# A nanobody against a MoaD/ThiS family protein

The target is a MoaD/ThiS family protein from Syntrophotalea acetylenivorans.

Target sequence: MHNTPNTEVRMFGSLHTIRRKRGLDPRVEMYVLPEGISGYALAHELDLPADKIDRVFINNTACSLDELIRPGDKVAFLSPWRPI

Starting nanobody, numbered sequentially along the chain: QVQLVESGGGSVQAGGSLRLSCAASGSTSSIKSFGWFRQAPGKEREGVAALVVEFGATYYADSVKGRFTVSLDNAKNTVYLQMNSLKPEDTALYYCAAIQTDLGVSQDPSAYSYWGQGTQVTVSA

Every structure and binding outcome here is a computational prediction, and none has been measured.

## CDR3 and the target's C-terminal loop

We begin with glutamate in place of the binder's Asp102 and proline in place of Gln107. Predicted affinity is essentially unchanged. Asp102 forms a salt bridge with the target's Arg10, whereas the longer glutamate pairs with Arg27. Proline keeps glutamine's packing against the target's Trp81 and Arg82 but not Pro83, and the binder's Ser106 loses its backbone hydrogen bond to Trp81. Gains and losses may cancel, and the starting design remains our template, the best design so far.

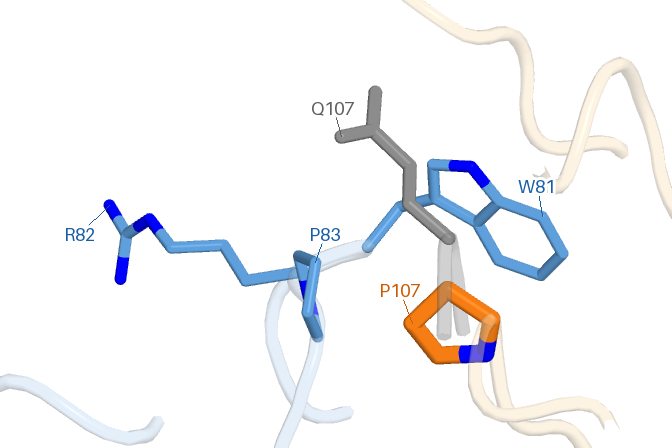
Proline in place of Gln107, near the target's Trp81, Arg82 and Pro83, with the old side chain gray, the new one orange and target residues blue. Only one of the repeated predictions is pictured each time, with dashes for its possible hydrogen bonds; the discussion ignores those that don't recur across predictions.

The second trial puts isoleucine in place of Tyr112, and it is predicted to be harmless. The tyrosine only grazes the target's Trp81, and isoleucine finds no lasting contact, so this position probably contributes little. We keep the template.

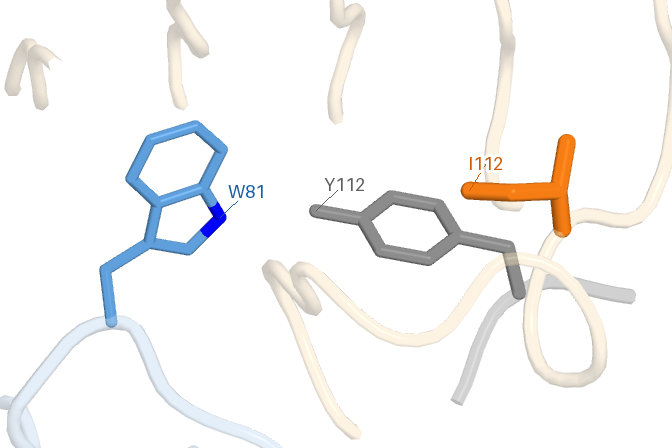
Isoleucine in place of Tyr112, with the target's Trp81.

Next comes arginine in place of Gln107, and predicted affinity rises. Arginine still lies against the target's Trp81, Arg82 and Pro83, and it adds a hydrogen bond to the Trp81 backbone. Its long side chain, tipped with hydrogen-bond donors, seems suited to packing along a loop while reaching its backbone. Elsewhere, the binder's Leu103 settles against the target's Gly13, and Val105 eases away from Trp81. This becomes the template.

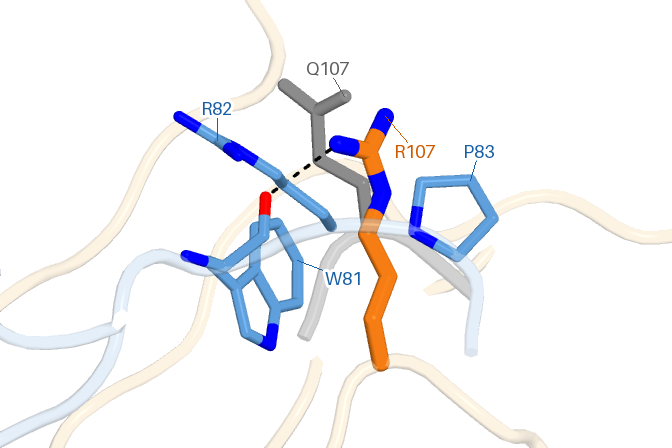
Arginine in place of Gln107, beside the target's Trp81, Arg82 and Pro83.

## CDR2 and the target's strands

Now we try arginine in place of Tyr59, which is expected to reduce affinity sharply. In the template, this tyrosine rests against the target's Leu78 and Trp81 and hydrogen-bonds to the backbone of Ser79. The variant has no reliable modelled pose, so we can only infer that a flexible, charged chain is a poor substitute for the ring and its hydroxyl.

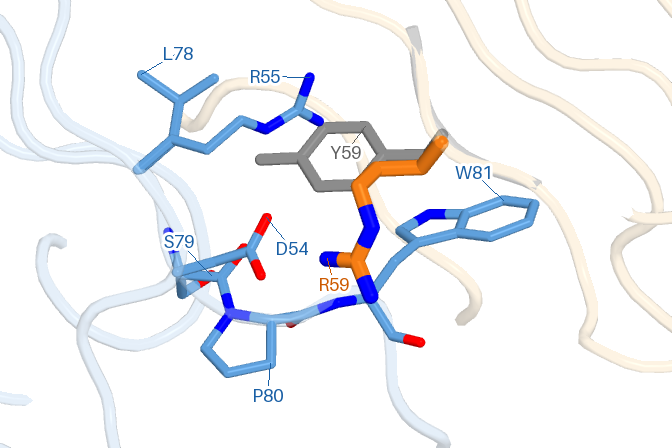
Arginine in place of Tyr59, laid onto the earlier design's pose, with the target's Asp54, Arg55 and Leu78 through Trp81.

With alanine in place of Tyr59 and isoleucine in place of Val105, the design ranks lower. Alanine removes both ring and hydroxyl, while isoleucine enlarges a CDR3 side chain that only brushes the target's Phe12, Gly13 and Trp81. The pose is uncertain, and this trial alone cannot separate the mutations. Neither is carried forward from it.

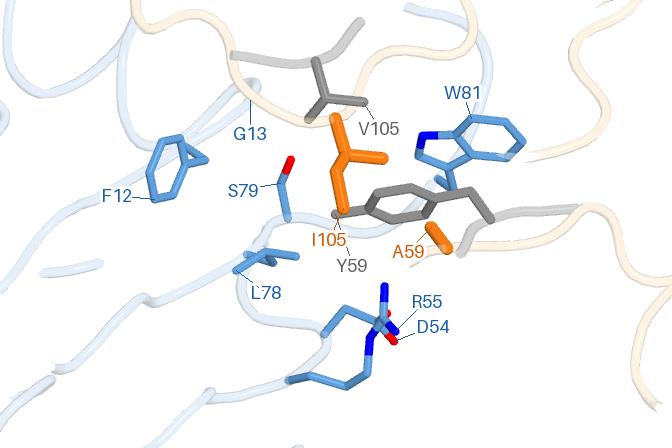
Alanine in place of Tyr59 and isoleucine in place of Val105, with target residues including Phe12, Leu78 and Trp81.

Histidine in place of Tyr59 is predicted to bind far worse. Again we have no trustworthy pose. Histidine is aromatic, but it is smaller and more polar, and it probably cannot both cover the target's Leu78 and Trp81 and reach the Ser79 backbone. Tyrosine stays.

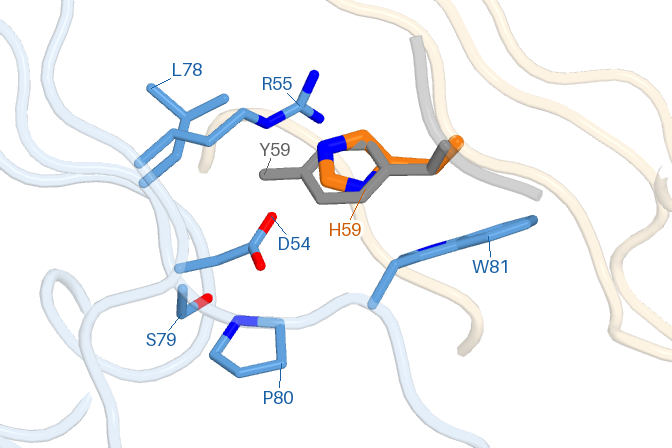
Histidine in place of Tyr59, with the target's Asp54, Arg55 and Leu78 through Trp81.

The next trial combines aspartate in place of the binder's Glu54 with serine in place of its Phe55. Predicted affinity falls steeply. Glu54 forms salt bridges with the target's Arg10 and Lys74, and Phe55 sits against the target's Phe12, Phe57, Asn60 and Ala76. Shortening the acid could weaken those bridges, and serine would leave a largely nonpolar patch uncovered. The variant cannot be placed with confidence, and either mutation may be responsible. Both are dropped.

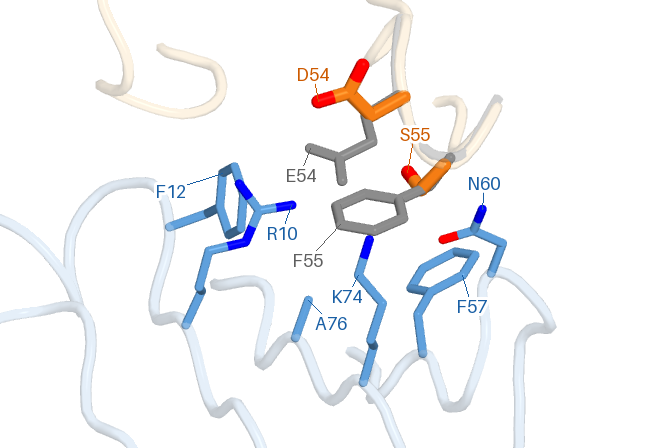
Aspartate in place of Glu54 and serine in place of Phe55, laid onto the earlier design's pose, with the target's Arg10, Phe12, Phe57, Asn60, Lys74 and Ala76.

## Around the target's Trp81 and Phe12

Back in CDR3, histidine in place of Arg107 is predicted to be harmful. Its pose is unresolved, but a short, stiff ring seems unlikely to reproduce both arginine's packing along the target's Trp81 to Pro83 and its hydrogen bond to the backbone. The template keeps arginine.

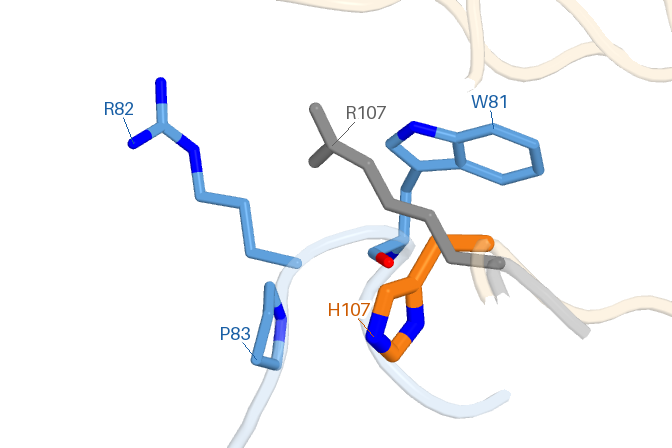
Histidine in place of Arg107, with the target's Trp81, Arg82 and Pro83.

Tyrosine in place of the binder's Phe55 also ranks lower. The only addition is a hydroxyl, which may find neither room nor a partner among the target's Phe12, Phe57, Asn60 and Ala76. We lack a dependable pose to check that, and phenylalanine stays.

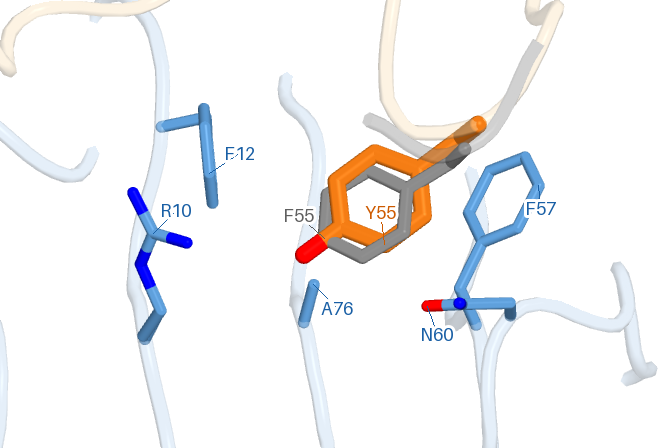
Tyrosine in place of Phe55, with the target's Arg10, Phe12, Phe57, Asn60 and Ala76.

Now we take isoleucine in place of Val105 by itself, and predicted affinity rises greatly. Where valine merely brushes the surface, isoleucine packs against the target's Phe12 and Trp81, apparently filling a hydrophobic gap with its extra carbon. The binder's Asp102 also gains a hydrogen bond to the target's His16. We adopt this as the template, and we can now infer that losing Tyr59 caused the decline when this mutation was paired with alanine.

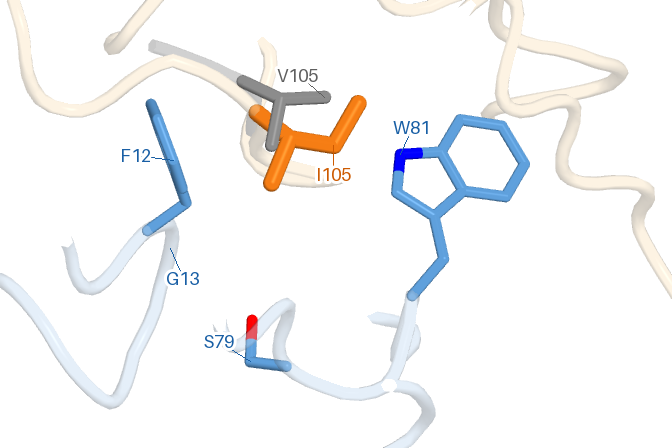
Isoleucine in place of Val105, with the target's Phe12, Gly13, Ser79 and Trp81.

On this template, glutamine in place of Arg107 restores the starting residue and is expected to reduce affinity greatly. Glutamine still touches the target's Trp81 and Arg82, but the backbone hydrogen bond and the Pro83 contact disappear. The binder's Asp102 also lets go of the target's His16, although Tyr59 picks up Pro80. Arginine may help position the whole CDR3 loop, and it stays.

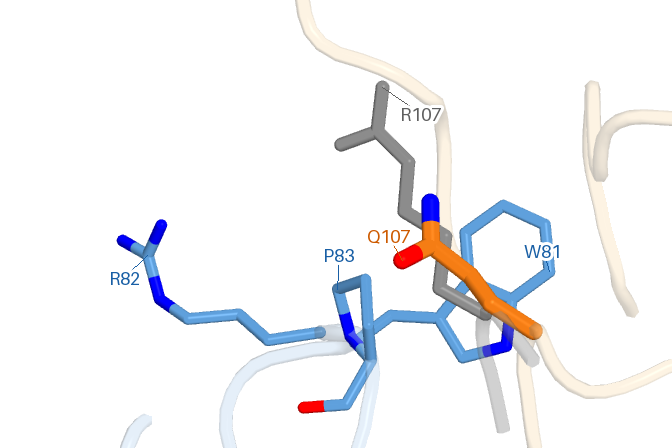
Glutamine in place of Arg107, with the target's Trp81, Arg82 and Pro83.

With histidine in place of Pro109, the nanobody is predicted to bind worse. Neither residue holds a persistent contact with the target, so the contacts do not explain this. Proline, which we retain, may help shape CDR3.

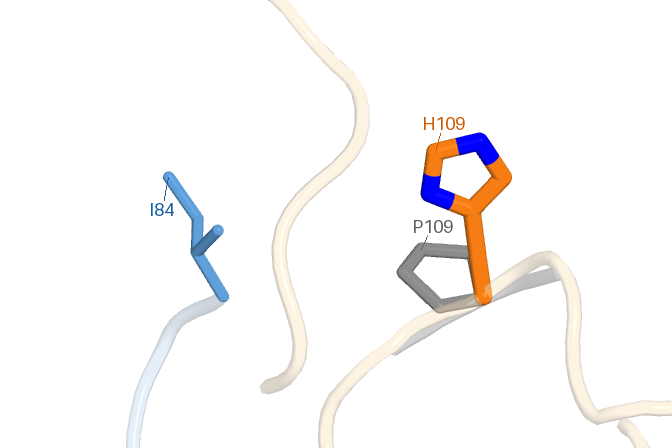
Histidine in place of Pro109, with the target's Ile84.

## From the target's helix to its C-terminal loop

Next we combine lysine in place of Leu103 with leucine in place of Arg107, and the design ranks far lower. Leu103 lies against the target's Gly13 and His16, with a hydrogen bond between its own backbone and that of Gly13. No convincing pose emerges for the variant. Leucine's side chain cannot supply the hydrogen bond of Arg107, which could account for the loss, but lysine's part is unknown. The template stands.

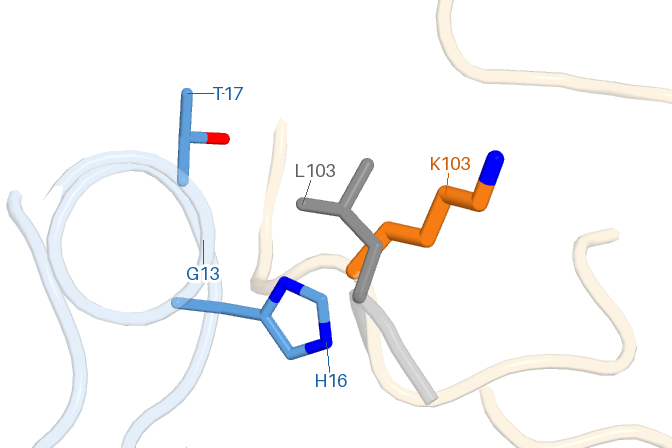
Lysine in place of Leu103, laid onto the earlier design's pose, with the target's Gly13, His16 and Thr17.

Serine in place of Tyr59, together with phenylalanine in place of Leu103, is predicted to be very harmful. Serine has a hydroxyl but no ring to pack on the target's Leu78 and Trp81 or carry that hydroxyl toward Ser79. This fits the earlier trials at position 59, although the pose is unreliable and phenylalanine may contribute. We keep neither.

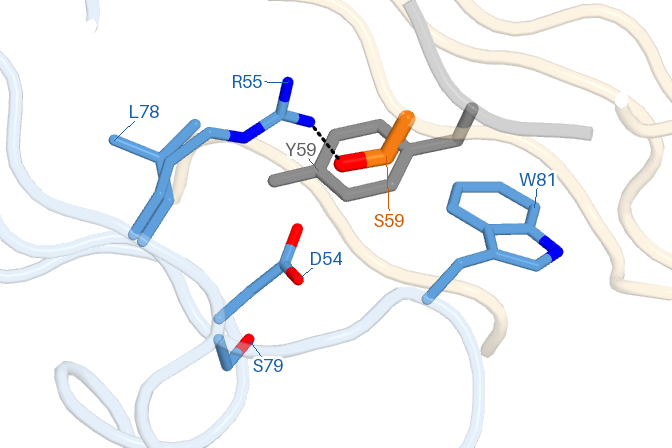
Serine in place of Tyr59, with the target's Asp54, Arg55, Leu78, Ser79 and Trp81.

Tyrosine in place of the binder's Ala57, together with arginine in place of Leu103, is expected to enhance affinity. Alanine touches only the target's Phe57, while tyrosine spreads across Asp54, Arg55, Phe57 and Leu78 and hydrogen-bonds to Asp54. Arginine preserves leucine's contacts and adds a hydrogen bond to the target's Thr17. The binder's Tyr59 and Ile105 gain packing, while its Thr58 and Asp102 lose their hold on the target's Arg55 and His16, respectively. Either mutation could drive the gain, and both enter the template.

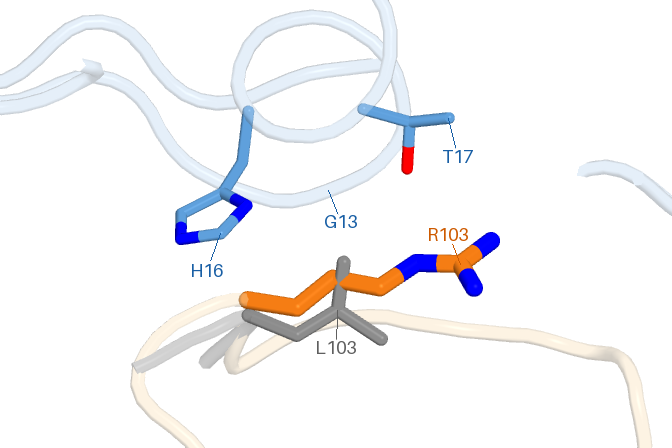
Arginine in place of Leu103, with the target's Gly13, His16 and Thr17.

With glycine in place of Tyr59 and threonine in place of Ser106, predicted affinity falls sharply. Glycine gives up the hydrogen bond to the target's Ser79 and the packing on Pro80 and Trp81. Threonine's added methyl might disturb the backbone hydrogen bond between Ser106 and Trp81. The pose is uncertain, but losing tyrosine could be explanation enough. Both mutations are set aside.

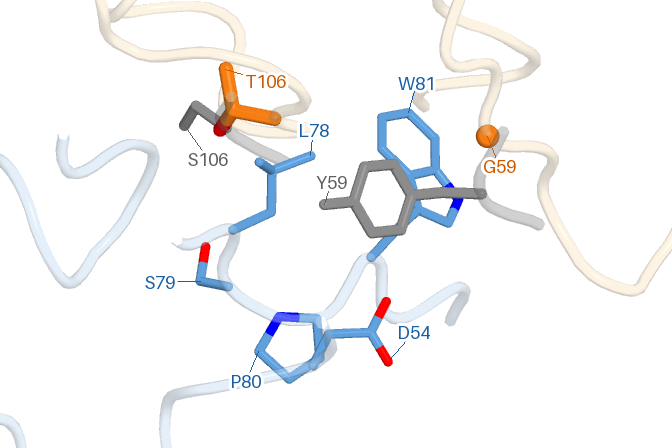
Glycine in place of Tyr59 and threonine in place of Ser106, with the target's Asp54 and Leu78 through Trp81.

## What the target wants

The best design carries Tyr57, Arg103, Ile105 and Arg107. It ranks far higher than the start, and its interface is modelled with confidence.

Final sequence: QVQLVESGGGSVQAGGSLRLSCAASGSTSSIKSFGWFRQAPGKEREGVAALVVEFGYTYYADSVKGRFTVSLDNAKNTVYLQMNSLKPEDTALYYCAAIQTDRGISRDPSAYSYWGQGTQVTVSA

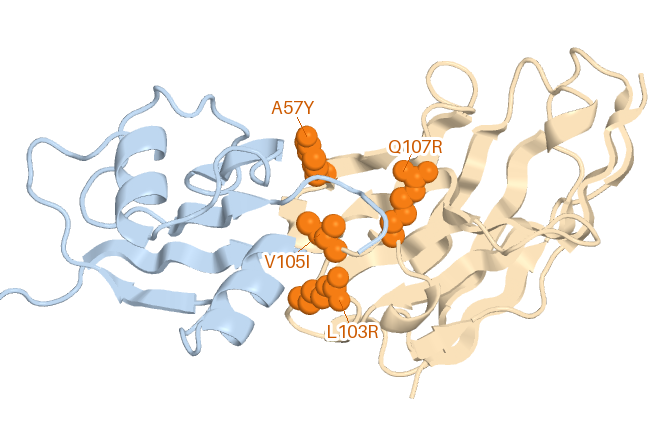
The whole final complex, with the target pale blue, the binder pale orange and side chains that differ from the start as orange spheres.

The predictions favor a nonpolar center built from the binder's Phe55 and Ile105, both against the target's Phe12 and Leu78. Along the target's C-terminal loop, they favor tyrosine at binder position 59, offering a ring and a hydrogen bond, and a long arginine at 107. That arginine still packs from Trp81 to Pro83 in the final model, although its hydrogen bond is no longer evident.

Around this center, the favored design keeps Glu54 paired with the target's Arg10 and Ser106 bonded to Trp81. It adds Tyr57 and Arg103, large side chains that both pack and hydrogen-bond, though they are supported only as a pair.

The predictions argue against replacing the binder's Tyr59, shortening Arg107, adding a hydroxyl to Phe55 or shrinking positions 54 and 55 together. They also favor leaving Pro109 alone, even though it makes no lasting contact with the target.